# Fitting a nanobody to a Nocardia EndoU domain

This site on an EndoU domain-containing protein from Nocardia poses a mixed chemical problem. Aliphatic helix side chains lie beside a strand with hydrogen-bonding backbone groups, and charged residues sit nearby. A binder has to cover the greasy surface without leaving polar groups buried and unpaired.

Target sequence: MPNKTEFPDTDDWEDDKIIDRIVDVAKNPDQPPVLQDNGNWKVNGTRNGVQIEVIVAPDGSVVTGYPIGGEGVVRNDANGDPIK

Starting nanobody: EVQLVESGGGLVQPGGSLRLSCTTSTSIFIFNTMGWYRQAPGKQRELVASITSSGSTNYADSMKGRFTISRDNARNTVFLEMNNLTTEDTAVYYCNARLAIGGDSSLDYWGQGTQVTVSS

This is the structural model for those sequences.
């Protein structure tokens, strides 16, 4: 997927675990939340070796959650090819 | 475990109205988009309506302003109000909940469906 990061493709990162960890980071971030220019909050946390960034709307809803680094995380360039 | 439970389907006469409900087993706030899809016999599943966590709505063109999607965050429920029903609206209606997880990927959850039958 172009310009995107993906969670590890392992048993420890099945769909149910992804959502649980995103929710946990949203509720218990490792650092204080950072307000973005668009009014959303950015929160971060490391879970099971993966750094997770979660974007939270002002009403408390989760906009998205994605990995930004860590073991097994795949980064893709503008063409959708994995970055080595 | 995320579960979506639909209710409110049934038999209705043409011109009638129905209200569908979809309740999530977890907080509705973890989904950035929820919506309703339908599938008639022999046809592909199609979008009916969707609603974002901020309340922005999207409707398939064929709904002709007859359907209204809404959400009740305190009850973890999404509703579809269907008015002026015709036999063309007969289908199984499915609730969907979506969370974007980076890139173009998403986690999608589906209910088991509720039958709507419009018949005189």
């Amino acid at each position: 997927m172009p310009n995107k990061t993906e969670f590890p493709d392992t048993d420890d990162w099945e769909d149910d675990k992804i959502i649980d960890r995103i929710v946990d980071v949203a509720k218990n971030p490792d650092q204080p939340p950072v307000l973005q220019d668009n009014g959303n909050w950015k929160v971060n946390g490391t879970r099971n070796g993966v750094q997770i960034e979660v974007i939270v709307a002002p009403d408390g809803s989760v906009v998205t959650g994605y990995p930004i680094g860590g073991e097994g995380v795949v980064r893709n360039d503008a063409n959708g090819d994995p970055i080595k | 475990e995320v579960q979506l439970v639909e209710s409110g389907g049934g038999l209705v006469q043409p011109g009638g109205s129905l209200r569908l409900s979809c309740t999530t087993s977890t907080s509705i706030f973890i989904f950035n988009t929820m919506g309703w899809y339908r599938q008639a016999p022999g046809k592909q599943r199609e979008l009916v309506a969707s609603i974002t966590s901020s309340g922005s709505t999207n409707y398939a063109d064929s709904m002709k302003g007859r359907f209204t999607i809404s959400r009740d965050n305190a009850r973890n429920t999404v509703f579809l109000e269907m008015n002026n029903l015709t036999t063309e609206d007969t289908a199984v209606y499915y609730c969907n909940a979506r969370l974007a997880i980076g890139g173009d990927s998403s986690l999608d959850y589906w209910g088991q469906g509720t039958q709507v039958t419009v018949s005189s």

Residues are numbered sequentially along each chain, not by an antibody scheme. All structures and binding changes here are computed predictions, not experimental observations.

At the start, the binder's CDR1 and CDR3 loops share the target helix around Ile19 and form backbone hydrogen bonds with target Val62 and Gly65, while CDR2 reaches target Ser61. Each step mutates the parent, meaning the best design so far, and is compared with it.

## CDR1 and CDR3 across the site

After Leu99→Met in CDR3, the predicted affinity is about the same. Leucine rests against target Ile19, Ile22 and Val62. The more flexible methionine keeps the isoleucines but loses Val62, while binder Ala100 and Gly102 gain contacts with the target strand. These changes may offset each other, and the parent stays.

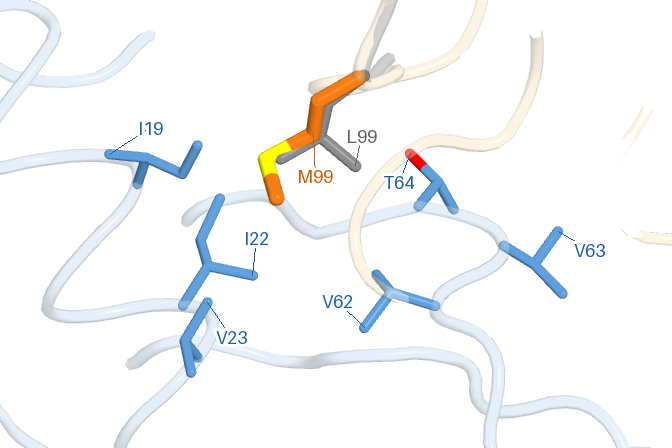
Leu99→Met near target Ile19, Ile22 and Val62, with the old side chain gray, the new one orange and target residues blue. In every panel, a dashed line is a polar contact in that particular model; only those that persist from model to model count as bonds in the text.

Introduce Phe31→Tyr in CDR1 and what you get is a decline in predicted binding. Phenylalanine lies against target Ile19, whereas the variant cannot be placed reliably. The added hydroxyl may lack a partner on this nonpolar surface. Phe31 stays.

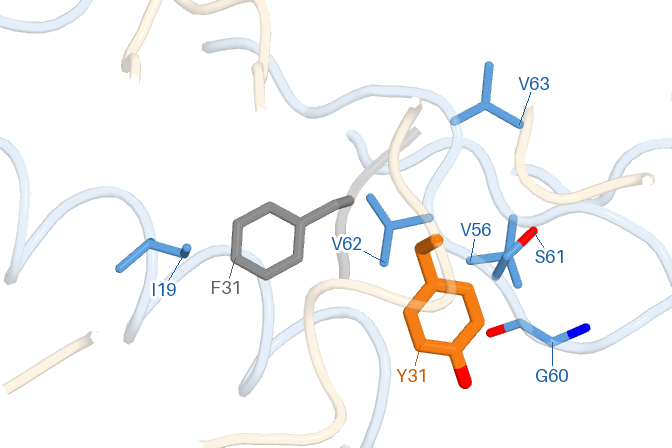
Phe31→Tyr, overlaid on the parent's pose, near target Ile19, Val62 and Val63.

With Gly103→Glu in place in CDR3, the binder is predicted to outbind the parent. Glycine only grazes target Met1 and Lys4, and glutamate only grazes Lys4, though opposite charges could attract. Binder Ala100 and Gly102 gain strand contacts as Leu99 loses target Val62, so the benefit may be indirect. This variant becomes the parent.

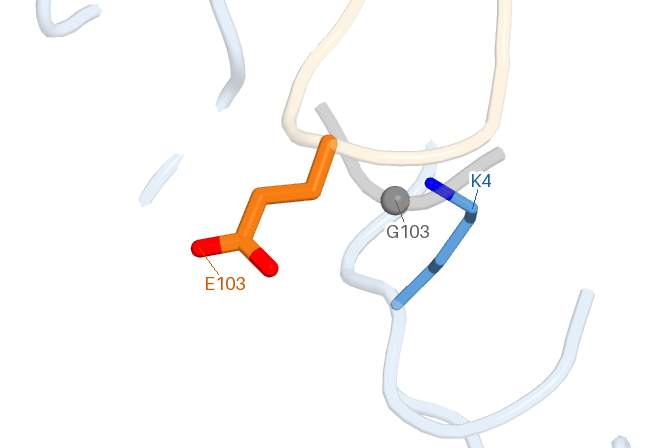
Gly103→Glu beside target Lys4, with the old binder overlaid on the new pose.

Phe29→Tyr in CDR1 is favorable for modelled binding and is carried forward. Both rings lean on target Ser61, and both backbones hydrogen-bond to target Val62. These unchanged contacts do not explain the gain, although a hydroxyl plausibly suits this polar loop.

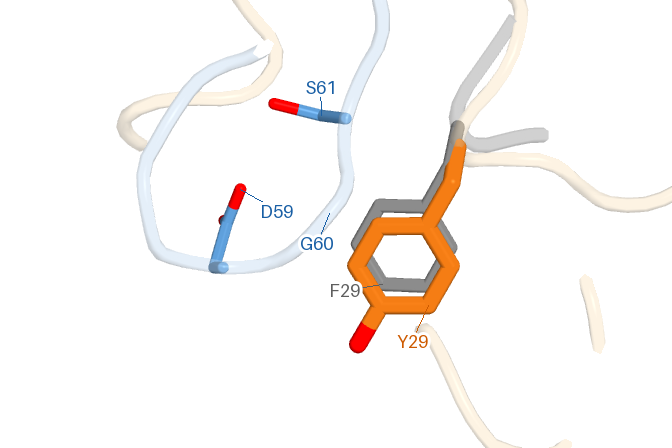
Phe29→Tyr beside target Asp59, Gly60 and Ser61.

## CDR3 along the strand and helix

The Ala100→Tyr change hurts predicted binding and is dropped. Alanine nestles against target Thr64, with its backbone hydrogen-bonded to Thr64 and Gly65. Tyrosine retains those bonds but loses the snug contact, and binder Gly102 loses its bond to Gly65. Gains by binder Leu99 and Leu107 on nonpolar target residues apparently do not compensate.

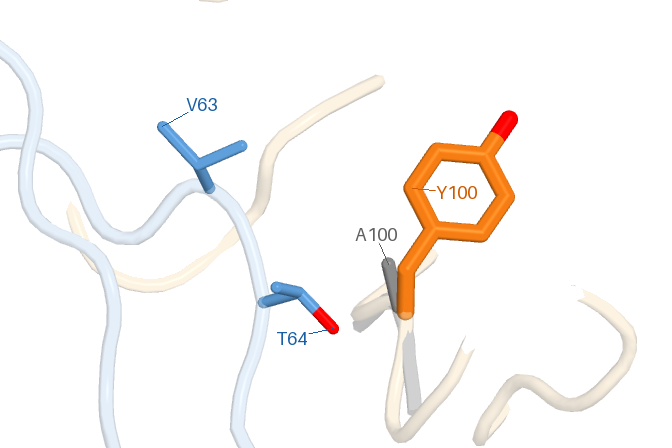
Ala100→Tyr beside target Val63 and Thr64.

Ile101→Tyr renders the binder much less potent at binding the target in the model. Isoleucine contacts target Phe7, and the variant has no dependable pose. A large ring with a polar tip may fit poorly where a branched aliphatic group sat. The parent is kept.

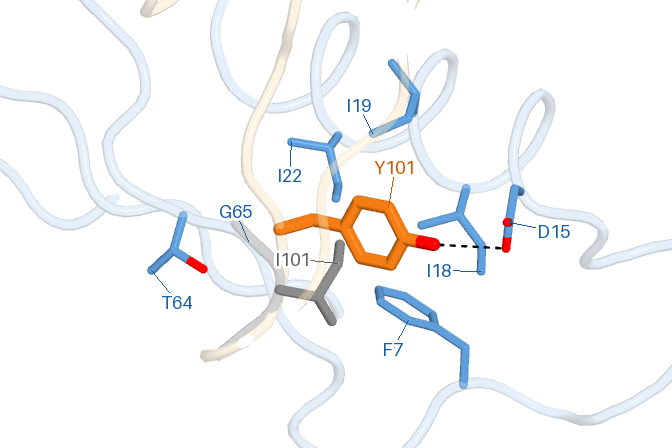
Ile101→Tyr among target Phe7, Ile18, Ile19 and Ile22.

After Gly102→Ser, the computed affinity is far lower, so glycine stays. Its backbone hydrogen-bonds to target Thr64 and Gly65, while the serine variant finds no convincing placement. Even a small side chain might crowd the strand or disfavor the required backbone shape.

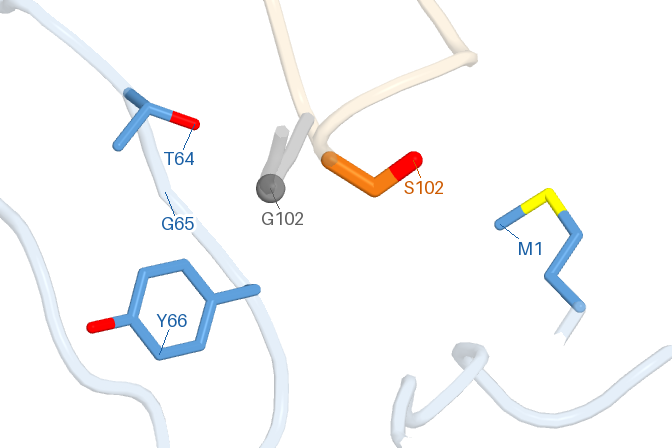
Gly102→Ser near target Thr64, Gly65 and Tyr66.

Introduce Ala100→His and predicted binding falls steeply. Histidine keeps the backbone bond to target Gly65 but loses both the bond and the close fit to Thr64, although binder Leu99 regains target Val62. Together with the tyrosine result, this suggests that rings sit badly here. Alanine remains.

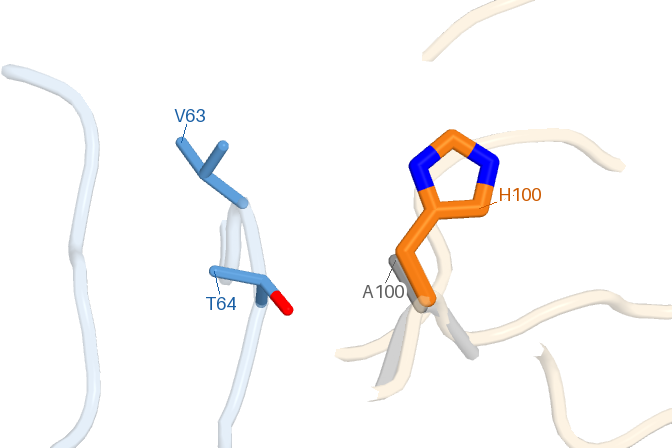
Ala100→His beside target Val63 and Thr64.

With Ile101→Ser in place, the binder is expected to underperform the parent by a wide margin and is discarded. No trustworthy pose replaces the one in which isoleucine meets target Phe7. Since smaller and larger residues both fare poorly, the position probably needs nonpolar bulk of a particular shape.

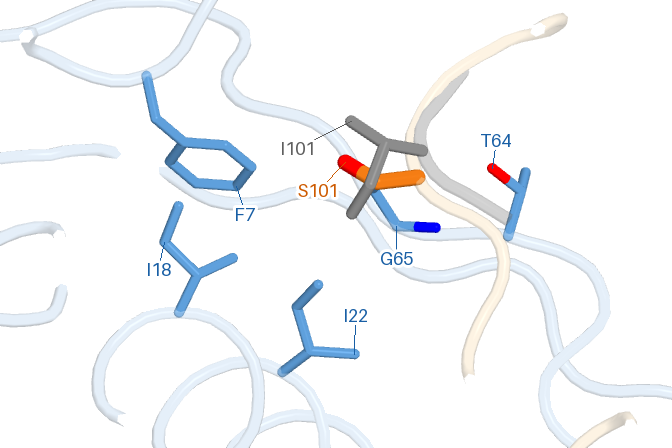
Ile101→Ser near target Phe7, Ile18 and Ile22.

Leu107→Tyr is strongly unfavorable for predicted binding. Leucine lies along the target helix at Asp15 and Ile18, and the model cannot settle on a position for the variant. The longer, rigid ring may be too much for this space. Leu107 is retained.

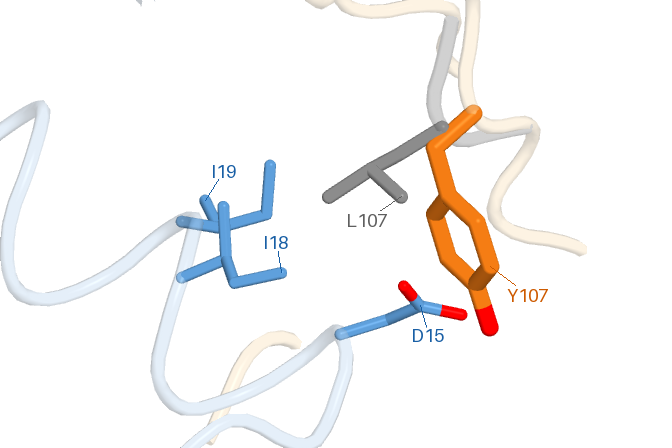
Leu107→Tyr beside target Asp15, Ile18 and Ile19.

The Gly102→Gln change badly hurts modelled binding and is set aside. Glycine's bonds to target Thr64 and Gly65 give way to an uncertain pose. Glutamine's amide offers hydrogen bonds of its own, but these seemingly cannot make up for disturbing the backbone pairing.

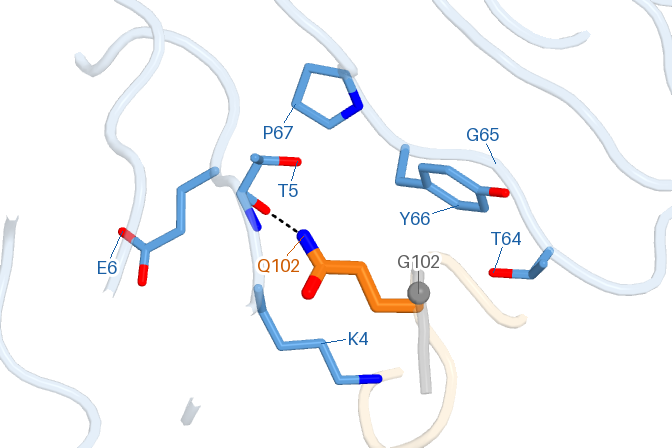
Gly102→Gln near target Thr64, Gly65 and Tyr66.

## The flanks near target Val23 and Lys4

Ile30→Asn in CDR1 renders the binder more potent at binding the target, by prediction, and gives the new parent. Isoleucine touches target Ile19 and Val23, asparagine only Val23. Elsewhere, binder Asn32 gains contact with target Val63, binder Ser53 hydrogen-bonds to target Ser61, and binder Leu99 reaches target Ile22. Giving up a local hydrophobic contact may let the other residues seat better.

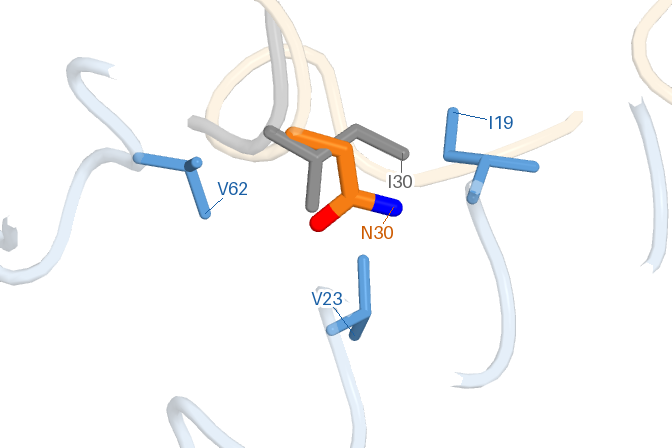
Ile30→Asn near target Ile19, Val23 and Val62.

After Glu103→Ser, the predicted affinity is essentially unchanged, and the parent stays. In this parent, glutamate forms a salt bridge with target Lys4, whereas serine makes no lasting contact. The ion pair seems to contribute little, as is common where water competes for the charges.

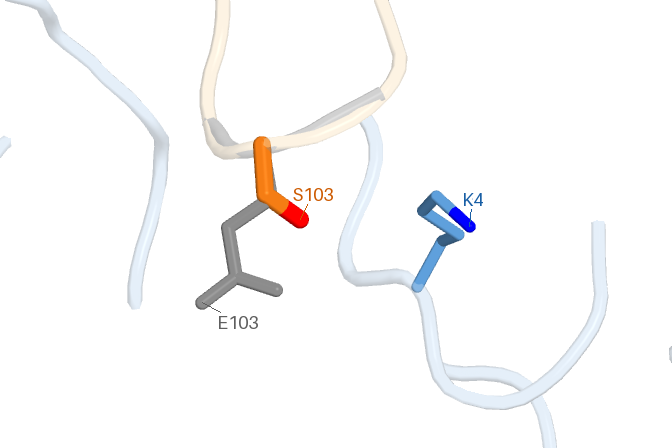
Glu103→Ser beside target Lys4.

Introduce Asn30→Asp and what you get is no real shift in computed binding. Both residues touch target Val23. Binder Val2 picks up target Ile19, and binder Tyr109 trades its hydrogen bond with target Asp16 for one with the Asp15 backbone. A small polar residue appears to serve whether charged or not. Asn30 stays.

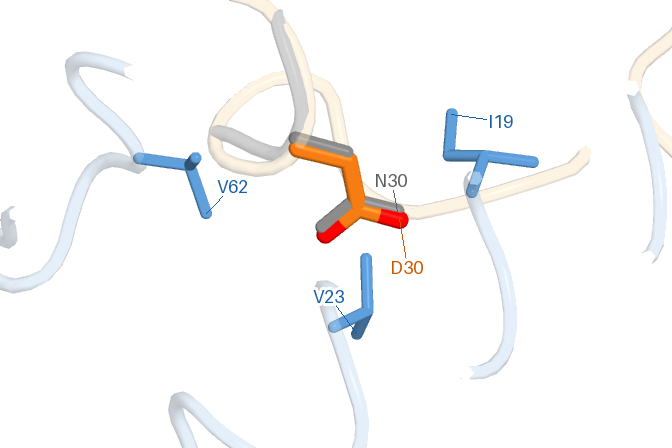
Asn30→Asp near target Ile19, Val23 and Val62.

With Glu103→Gly in place, the binder is predicted to roughly match the parent, which is kept. The salt bridge gives way to glancing contact with target Met1 and Lys4, and binder Ala100 and Gly102 lose strand contacts. The contacts do not explain the tie, but glutamate's earlier advantage appears to depend on the surrounding sequence.

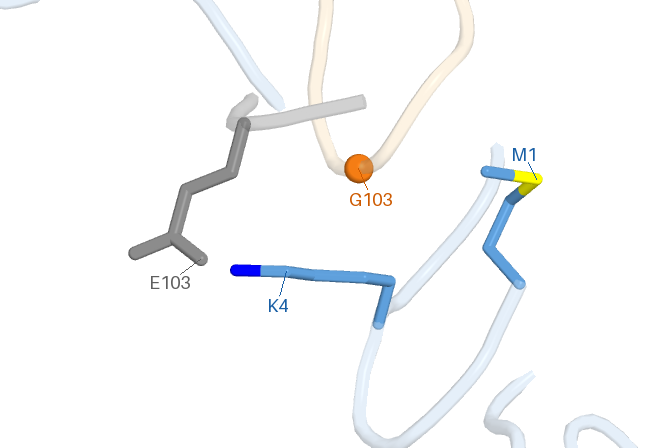
Glu103→Gly near target Met1 and Lys4.

Asn30→Leu is highly unfavorable for predicted binding and is dropped. Leucine leaves target Val23 for Lys27 and takes over the backbone bond to target Val62. Binder Tyr29 loses that bond and its Ser61 contact, and binder Phe31 loses target Ile19. CDR1 seems to slip out of register, at a cost that new helix contacts from binder Val2 and Thr26 do not repay.

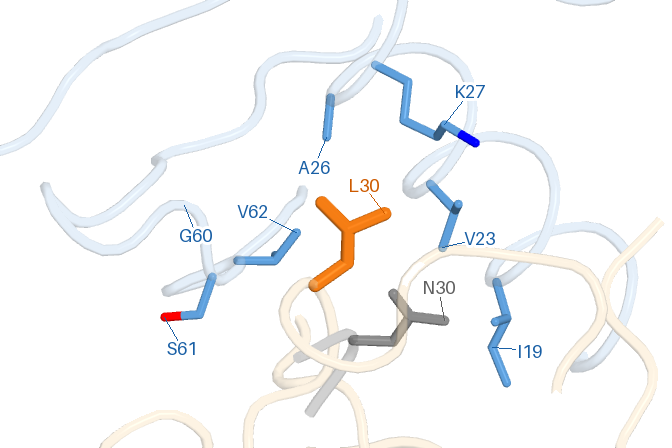
Asn30→Leu near target Val23, Lys27 and Val62.

## CDR2 and CDR3 around the target strand

The Ser53→Leu change in CDR2 hurts modelled binding, so serine stays. Leucine still touches target Ser61 but cannot supply serine's side-chain hydrogen bond. Binder Leu99 also loses target Ile22, and binder Tyr109 its bond to target Asp16. A small polar partner appears the better match.

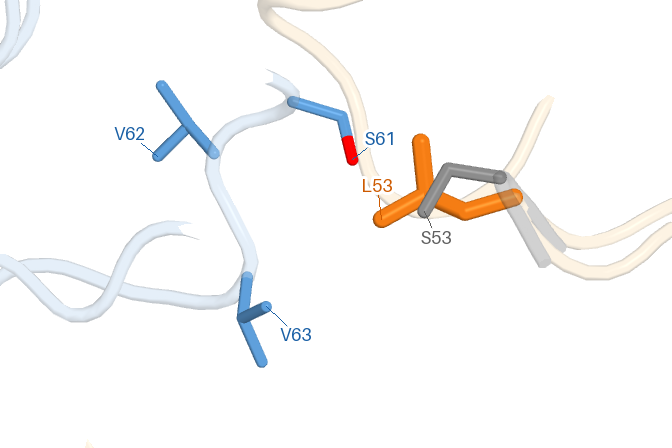
Ser53→Leu beside target Ser61, Val62 and Val63.

Gly102→Met renders the binder far less potent in the prediction and is not kept. The pairing with target Thr64 and Gly65 is again replaced by an unreliable pose. Small, polar and hydrophobic replacements all fare badly, which suggests that the trouble is having a side chain at all.

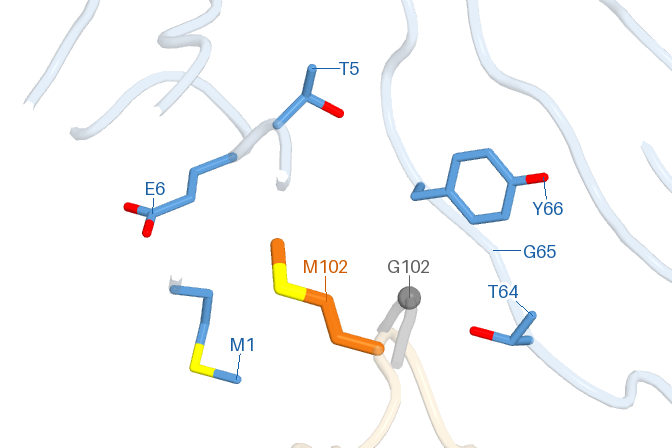
Gly102→Met near target Thr64, Gly65 and Tyr66.

After Leu99→Phe, the expected affinity is lower, and leucine stays. The ring reaches the same target residues, Ile19, Ile22 and Val62, but binder Tyr29 loses its backbone bond to Val62 and binder Asn32 loses target Val63. Unlike flexible methionine, the ring may push CDR1 out of place.

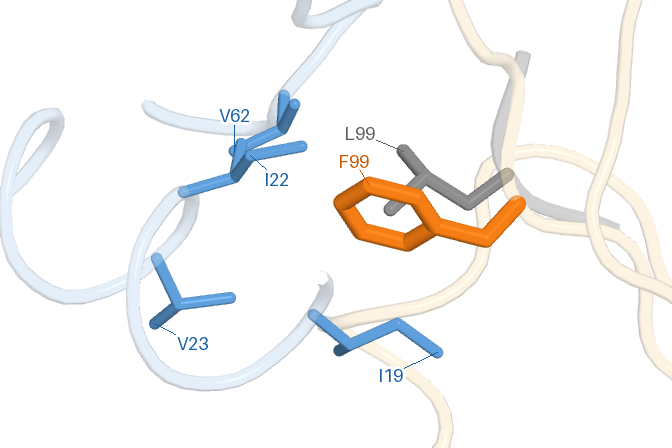
Leu99→Phe among target Ile19, Ile22, Val23 and Val62.

## The whole interface

The best design carries Phe29→Tyr/Ile30→Asn/Gly103→Glu. It is predicted to bind far better than the starting nanobody, with moderate confidence in the modelled interface.

Final nanobody: EVQLVESGGGLVQPGGSLRLSCTTSTSIYNFNTMGWYRQAPGKQRELVASITSSGSTNYADSMKGRFTISRDNARNTVFLEMNNLTTEDTAVYYCNARLAIGEDSSLDYWGQGTQVTVSS

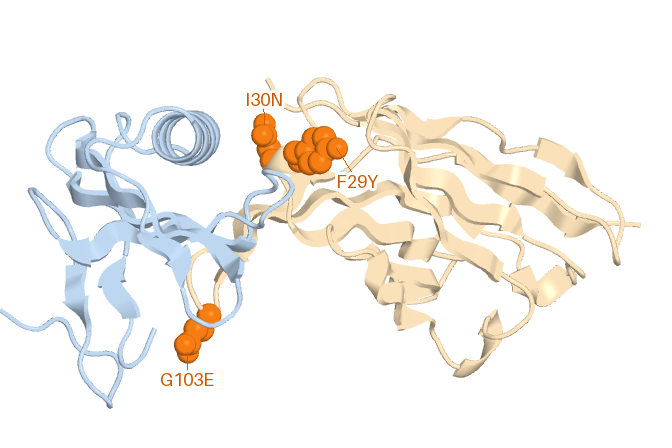
The final complex, with the target pale blue, the binder pale orange and the side chains that differ from the start as orange spheres.

The predictions favor a CDR3 that lies close along target Thr64 and Gly65, with a small alanine at binder position 100 and glycine at 102. Around that backbone pairing they favor well-fitted nonpolar side chains: Ile101 against target Phe7, and Leu99, Leu107 and Phe31 against the helix around target Ile19. Methionine is tolerated at 99.

Toward the edges, the predictions favor polar groups on the binder: tyrosine at 29 beside target Asp59 and Ser61, asparagine or aspartate at 30, and serine at 53 to hydrogen-bond with target Ser61. Glutamate at 103 can pair with target Lys4, but serine or glycine does about as well in the final sequence.

The changes they disfavor are rings at binder positions 99, 100, 101 and 107, serine at 101, a hydroxyl on Phe31, greasy side chains at 30 or 53, and every tested replacement of Gly102.